The surface covered by this nanobody (VHH), on a bacterial ABM domain-containing protein, consisted of a helical face rich in small residues and an adjoining stretch of β-strand, with several charged side chains around them.

Target sequence: MPEYFRFVRITFDPSKYDAMMAHADSQVERIKGVPGVRAVRTVRVAENQTITIGRYDSKEAWEASAEQIASIWSGFAEFMTEEAYTRDGDMVWSYDRE

Starting nanobody sequence: QVQLQESGGGLVQPGGSLRLSCAASGRLSNRITFSWFRQAPGKEREFVAVANSGSGSPFYADSVQGRFTVSRDDAKNTVYLQMNSLKPEDTAVYYCAILQLIGGTYFKFYWGQGTQVTVSS

Nothing was measured in the laboratory: all structures were predicted, and each effect was judged from the computed interface. Residues were numbered sequentially along each chain, without an antibody numbering scheme, and every mutation was in the binder.

In the starting model, binder T33, V50, L99 and F109 lay along the target helix carrying A70, S71, S74 and A77. Framework residues F37, F47 and W111 covered the end of that helix, and F59 of CDR2 reached target Q27 and R30. CDR3 also met the strands, where binder K108 formed a salt bridge with target E83. Each variant was made from the running best, initially this design, and compared with it.

T33H, in CDR1, was computed to be strongly unfavorable. The threonine had rested against target A70, whereas the histidine variant could not be placed on the target with confidence. An imidazole ring may have been too large for a position so close to the helix.

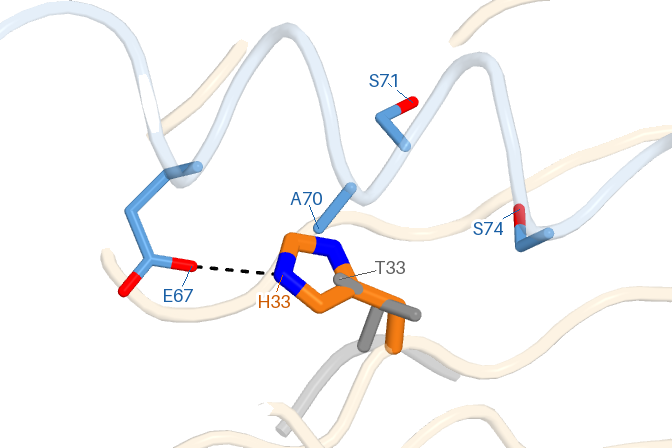
T33H, with the old side chain in gray, the new one in orange and target E67, A70, S71 and S74 in blue. Here and below, any dashes link polar atoms that lie close in one sampled model; the text follows the consensus of the predictions, so the two can differ.

F59S, in CDR2, was also computed to be strongly unfavorable. The phenyl ring had lain against target Q27 and R30, and without it no reliable binding arrangement emerged. Both target side chains are long and end in planar groups, offering an aromatic ring a surface that serine probably could not cover.

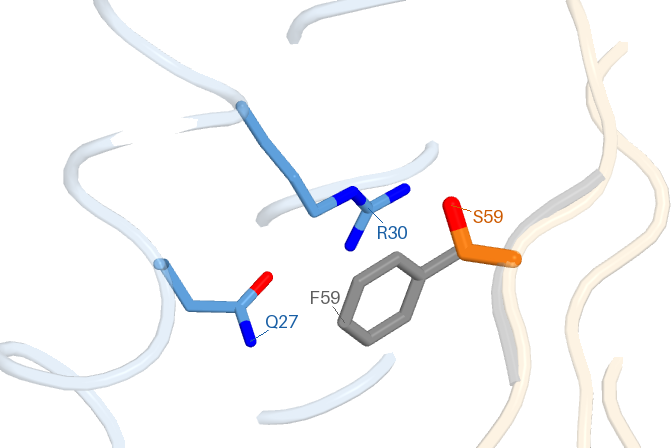
F59S, superimposed on the earlier design's pose, beside target Q27 and R30.

The CDR3 pair T105G+F107M was computed to be favorable and became the running best. Binder T105 had already made a hydrogen bond to target T86, but glycine added one between the two main chains. Methionine kept the phenylalanine's contact with target W73, extended to A84 and T86, and formed a main-chain hydrogen bond with A84. Binder Y106 also gained target E83 and Y85, and binder R31 gained E67, while T33 left A70. The more flexible residues plausibly let CDR3 pair with the target strand, although neither mutation was tested alone.

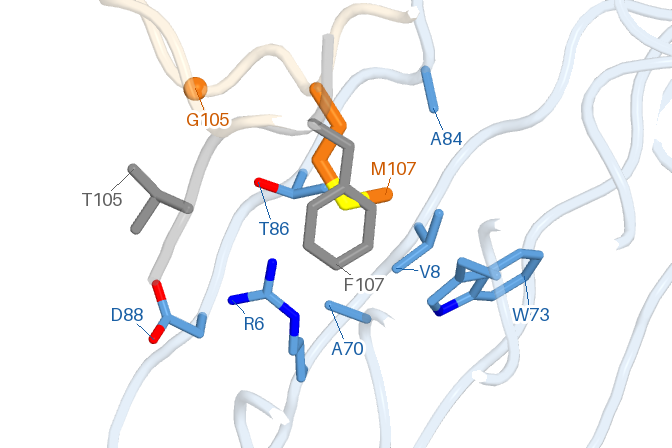
T105G+F107M among target R6, V8, A70, W73, A84, T86 and D88.

For R31I+T33A, both in CDR1, the computed effect was strongly unfavorable. Binder R31 had leaned on target E67, and T33 had only grazed target A70, S71 and S74. The variant yielded no dependable model of the complex, so the loss of a positive charge could not be separated from the shortening of the threonine.

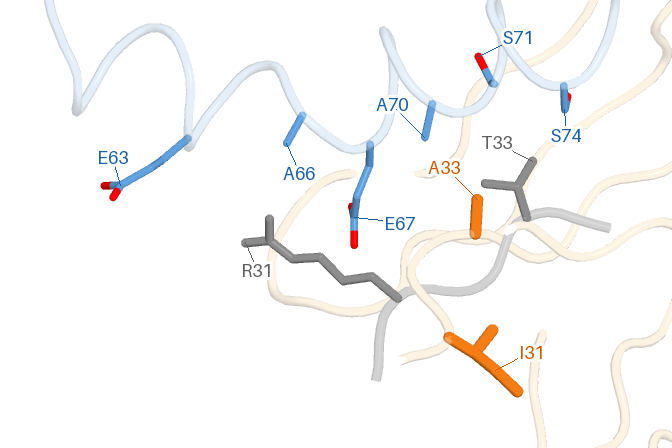
R31I+T33A near target E63, A66, E67, A70, S71 and S74.

F109V, in CDR3, was computed to be strongly favorable and was carried forward. Valine retained contact with target A77 and M80 but no longer reached S74. Binder T33 now met S74, and framework F37 and F47 gained target G75 and H23, respectively. Binder G54 and G105 each gave up a hydrogen bond, and L99 parted from target A70. The smaller hydrophobic side chain may have allowed the rest of the binder to settle more closely onto the helices.

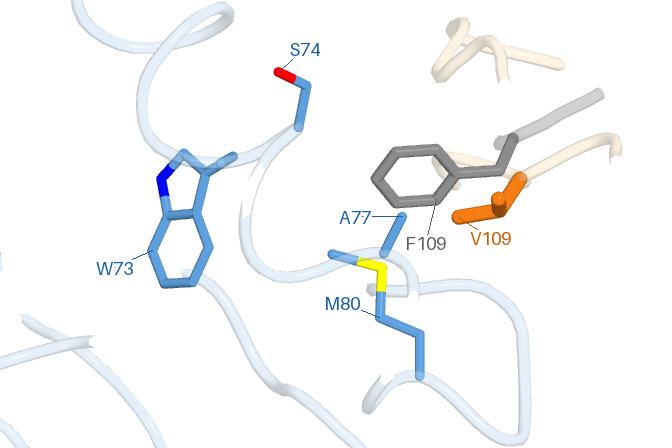
F109V beside target W73, S74, A77 and M80.

G104S+V109F was computed to be strongly unfavorable. Binder G104 had made a backbone hydrogen bond to target R87, whereas serine only skimmed T86, R87 and D88. The restored phenylalanine reclaimed target S74, and the contacts just gained by binder T33, F37 and F47 disappeared. This reversal pointed to the ring as a likely cause, though the serine may have added to the cost.

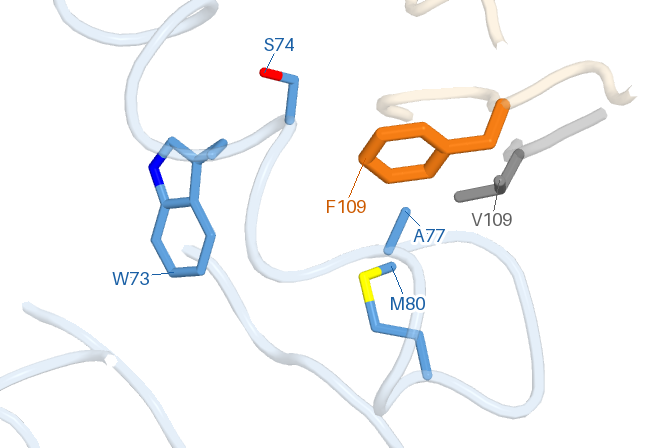
V109F beside target W73, S74, A77 and M80.

Combining CDR2 and CDR3 mutations in G54S+I102T gave an unfavorable computed result. Serine hydrogen-bonded to target E67, which glycine had scarcely reached, and binder S55 did likewise. Position 102 stayed at the fringe of target E83, but binder K108 lost its salt bridge to that residue and L99 lost target M80. These losses may have outweighed the new hydrogen bonds, without either mutation being singled out.

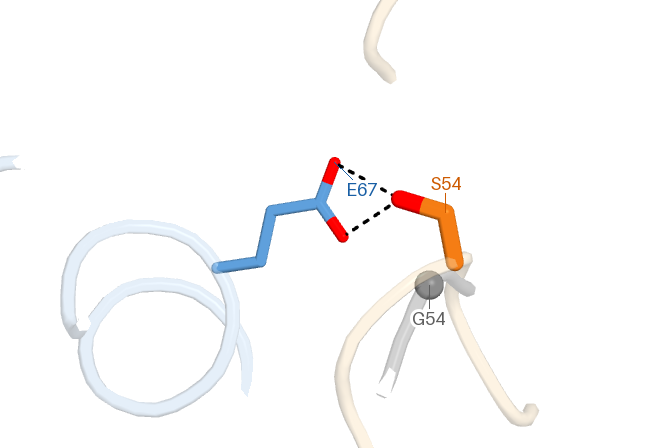
G54S next to target E67.

R31I on its own was computed to be unfavorable. In the running best the arginine formed a salt bridge with target E67, while isoleucine made no persistent contact with the target. Binder F47 also lost its hold on target H23 and E78, and F59 lost Q27. New backbone hydrogen bonds from binder G56 and G105 apparently did not compensate, suggesting that a long cationic side chain suited this acidic part of the helix.

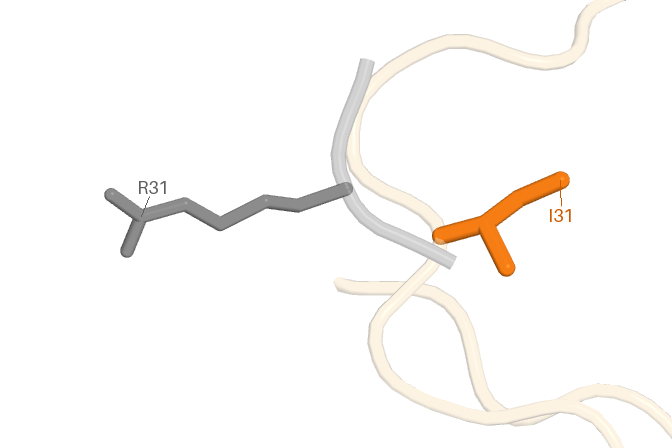
R31I, with the old binder overlaid on the new pose and no target residue near enough to be drawn.

T33A on its own was computed to be neutral and was not retained. The side-chain contact shifted from target S74 to S71. Binder L99 and L101 gained target A70 and A66, while other CDR3 contacts with target M80, E83 and T86 were lost, in what seemed an even exchange. The threonine hydroxyl thus appeared dispensable, and small size better explained why alanine was tolerated where histidine had not been.

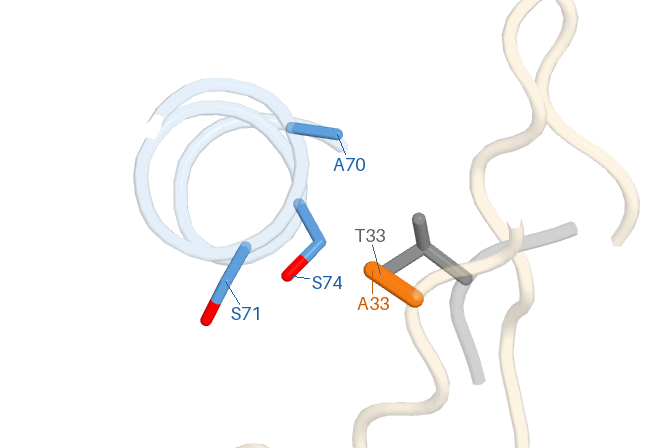
T33A facing target A70, S71 and S74.

G54K made no appreciable computed difference, and glycine was kept. The lysine residue formed a backbone hydrogen bond to target E67, which binder S53 and S55 also engaged. No salt bridge from the lysine appeared, so its charge probably contributed little.

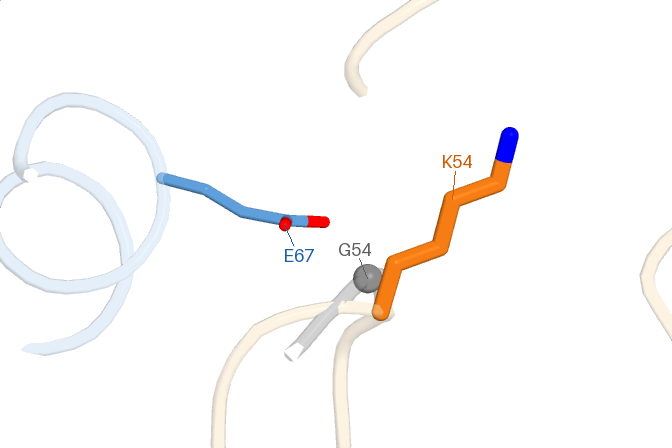
G54K next to target E67.

N52D, also in CDR2, was computed to be neutral and left the running best unchanged. Asparagine had only brushed target E67, Q68 and S71, and aspartate held no lasting contact. Although binder L99 lost target M80, position 52 itself seemed to have little interaction to give up.

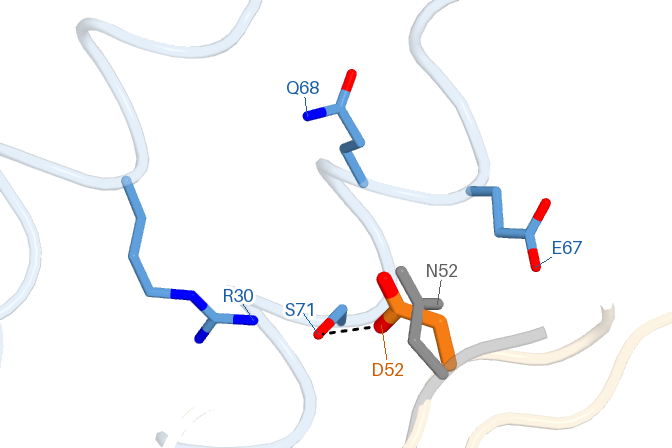
N52D near target R30, E67, Q68 and S71.

In CDR3, Y106R likewise had a neutral computed effect and was not adopted. Tyrosine had spanned target E83 and Y85. Arginine formed a salt bridge with E83 but left Y85, and binder V50 lost target S71. The new charge pairing may have roughly balanced the lost packing.

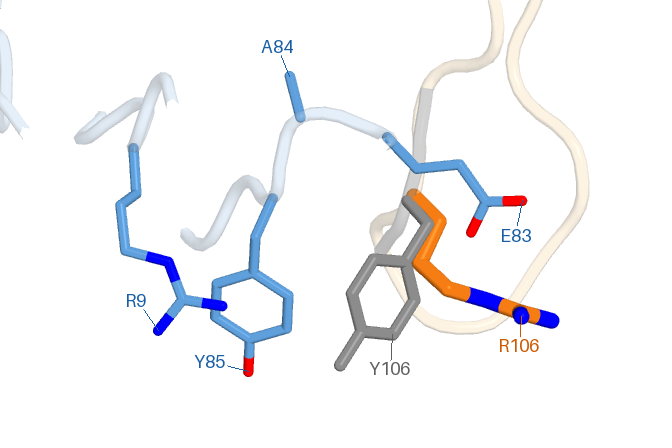
Y106R beside target R9, E83, A84 and Y85.

N52P+Y106E was computed to be strongly unfavorable. Proline, like asparagine, remained marginal to target E67 and S71. Glutamate gave up the tyrosine's contact with target Y85 and placed a negative charge close to E83, while binder T33 and F47 lost contacts on the helices. Repulsion was a reasonable explanation, given that arginine had been tolerated here, but proline could also have distorted CDR2.

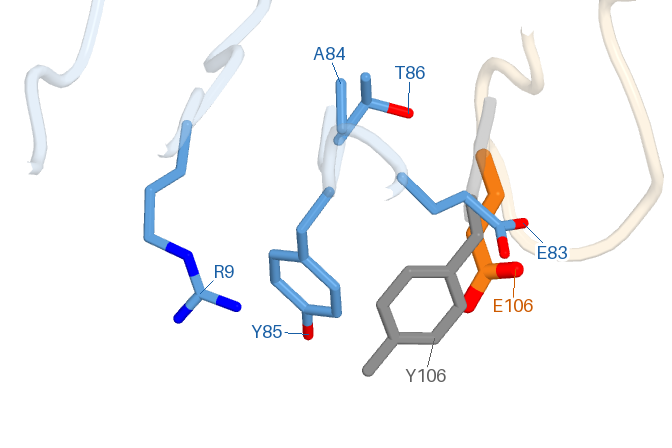
Y106E beside target R9, E83, A84, Y85 and T86.

The computed effect of K108N was strongly unfavorable. Asparagine still touched target E83 but, being short and uncharged, could not reproduce the lysine's salt bridge. Binder Y106 also lost E83, L99 lost target M80 and T33 lost target S74, although M107 regained target W73. The lysine therefore appeared to help anchor CDR3 against the strand.

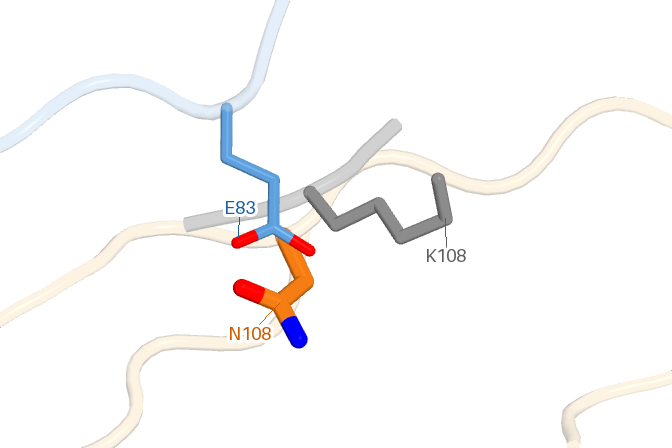
K108N next to target E83.

F59L+Y106F was computed to be strongly unfavorable. Leucine kept target R30 but exchanged Q27 for S71, and binder T33 lost target S74. Phenylalanine at position 106 preserved the tyrosine's contacts with target E83 and Y85. Together with F59S, this suggested that the ring at position 59 mattered, although a cost from removing the tyrosine hydroxyl could not be excluded.

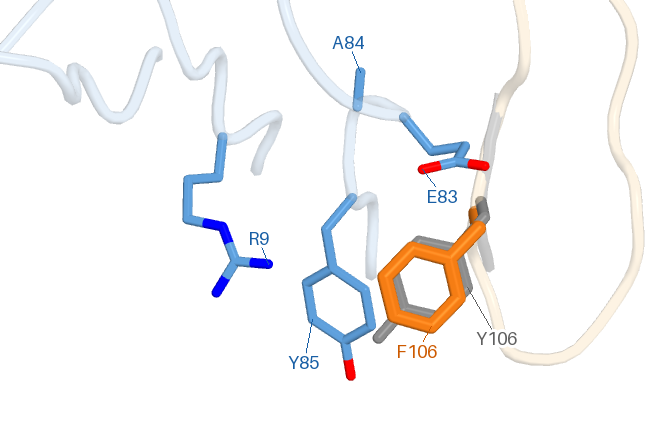
Y106F beside target R9, E83, A84 and Y85.

S35R+G105E, spanning CDR1 and CDR3, was computed to be strongly unfavorable as well. Binder S35 had been just within reach of target S74, and G105 had paired with the main chain of target T86. With long, charged residues at both sites, the binder's placement became uncertain. Crowding at the helix or disrupted strand pairing could each have been responsible.

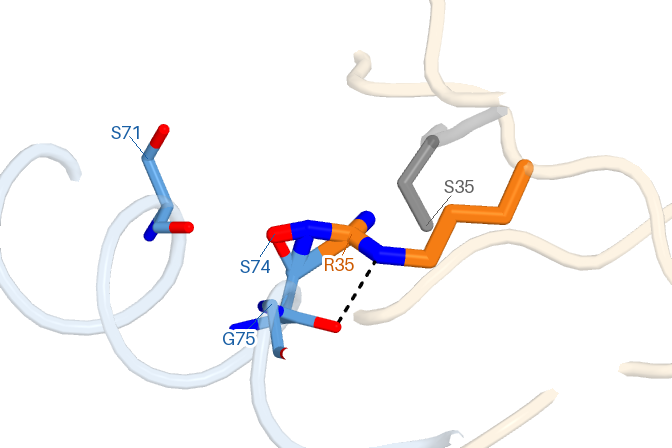
S35R facing target S71, S74 and G75.

G54D was computed to be neutral and was not carried forward. Where glycine had hardly met target E67, aspartate lay against it and made a backbone hydrogen bond, despite bringing like charges together. Since lysine had also been neutral, this position seemed largely indifferent to charge.

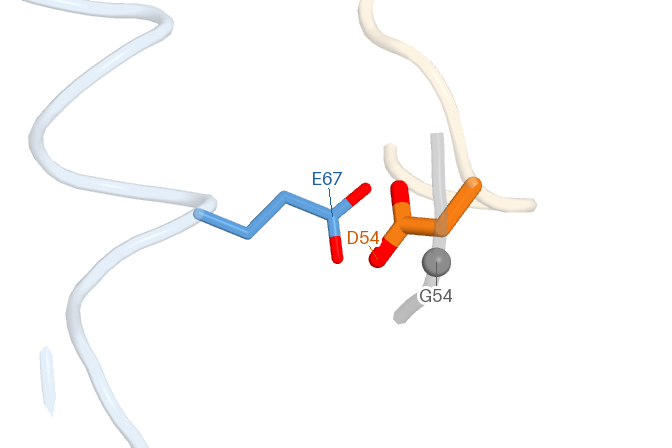
G54D next to target E67.

S35T was computed to be favorable and became the running best. The serine's glancing approach to target S74 became a packing contact, with no other contact changes noted. Threonine keeps the hydroxyl and adds a methyl group, which probably filled a small gap against the helix.

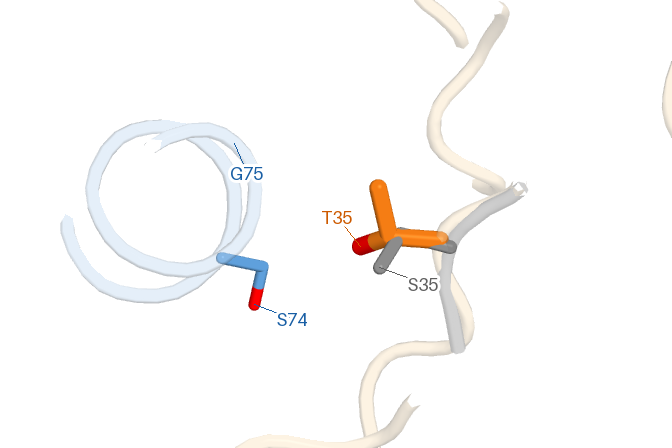
S35T facing target S74 and G75.

The best design overall carried S35T+T105G+F107M+F109V. It was computed to be strongly favorable relative to the starting nanobody, and its interface was predicted with confidence.

Final nanobody sequence: QVQLQESGGGLVQPGGSLRLSCAASGRLSNRITFTWFRQAPGKEREFVAVANSGSGSPFYADSVQGRFTVSRDDAKNTVYLQMNSLKPEDTAVYYCAILQLIGGGYMKVYWGQGTQVTVSS

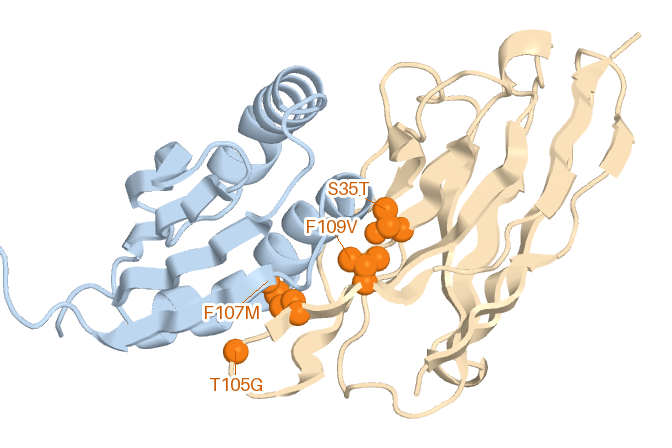
The whole final complex, with the target in pale blue, the binder in pale orange and the side chains that differ from the start as orange spheres.

Against the target helix from S71 to A77 and the adjacent M80, the predictions favored compact binder side chains: threonine or alanine at 33, threonine at 35 and valine at 109. These sat among the unvaried hydrophobic residues F37, F47, V50, L99 and W111, with phenylalanine preferred at 59 over target Q27 and R30. Along the strand, the predictions favored main-chain pairing with target A84 and T86, obtained with binder G105 and M107 together. They also favored positive residues facing the target's glutamates, R31 for E67 and K108 for E83, although the final model showed the lysine in contact without its salt bridge. Binder position 106 accepted tyrosine or arginine, and extra contacts from position 54 brought no predicted gain.

The predictions argued against rings at binder positions 33 and 109, serine at 59, and removal of the positive charge at 31 or 108. Leucine at 59, glutamate at 106, proline at 52 and long charged residues at 35 or 105 were also suspect, but each was seen only alongside another mutation.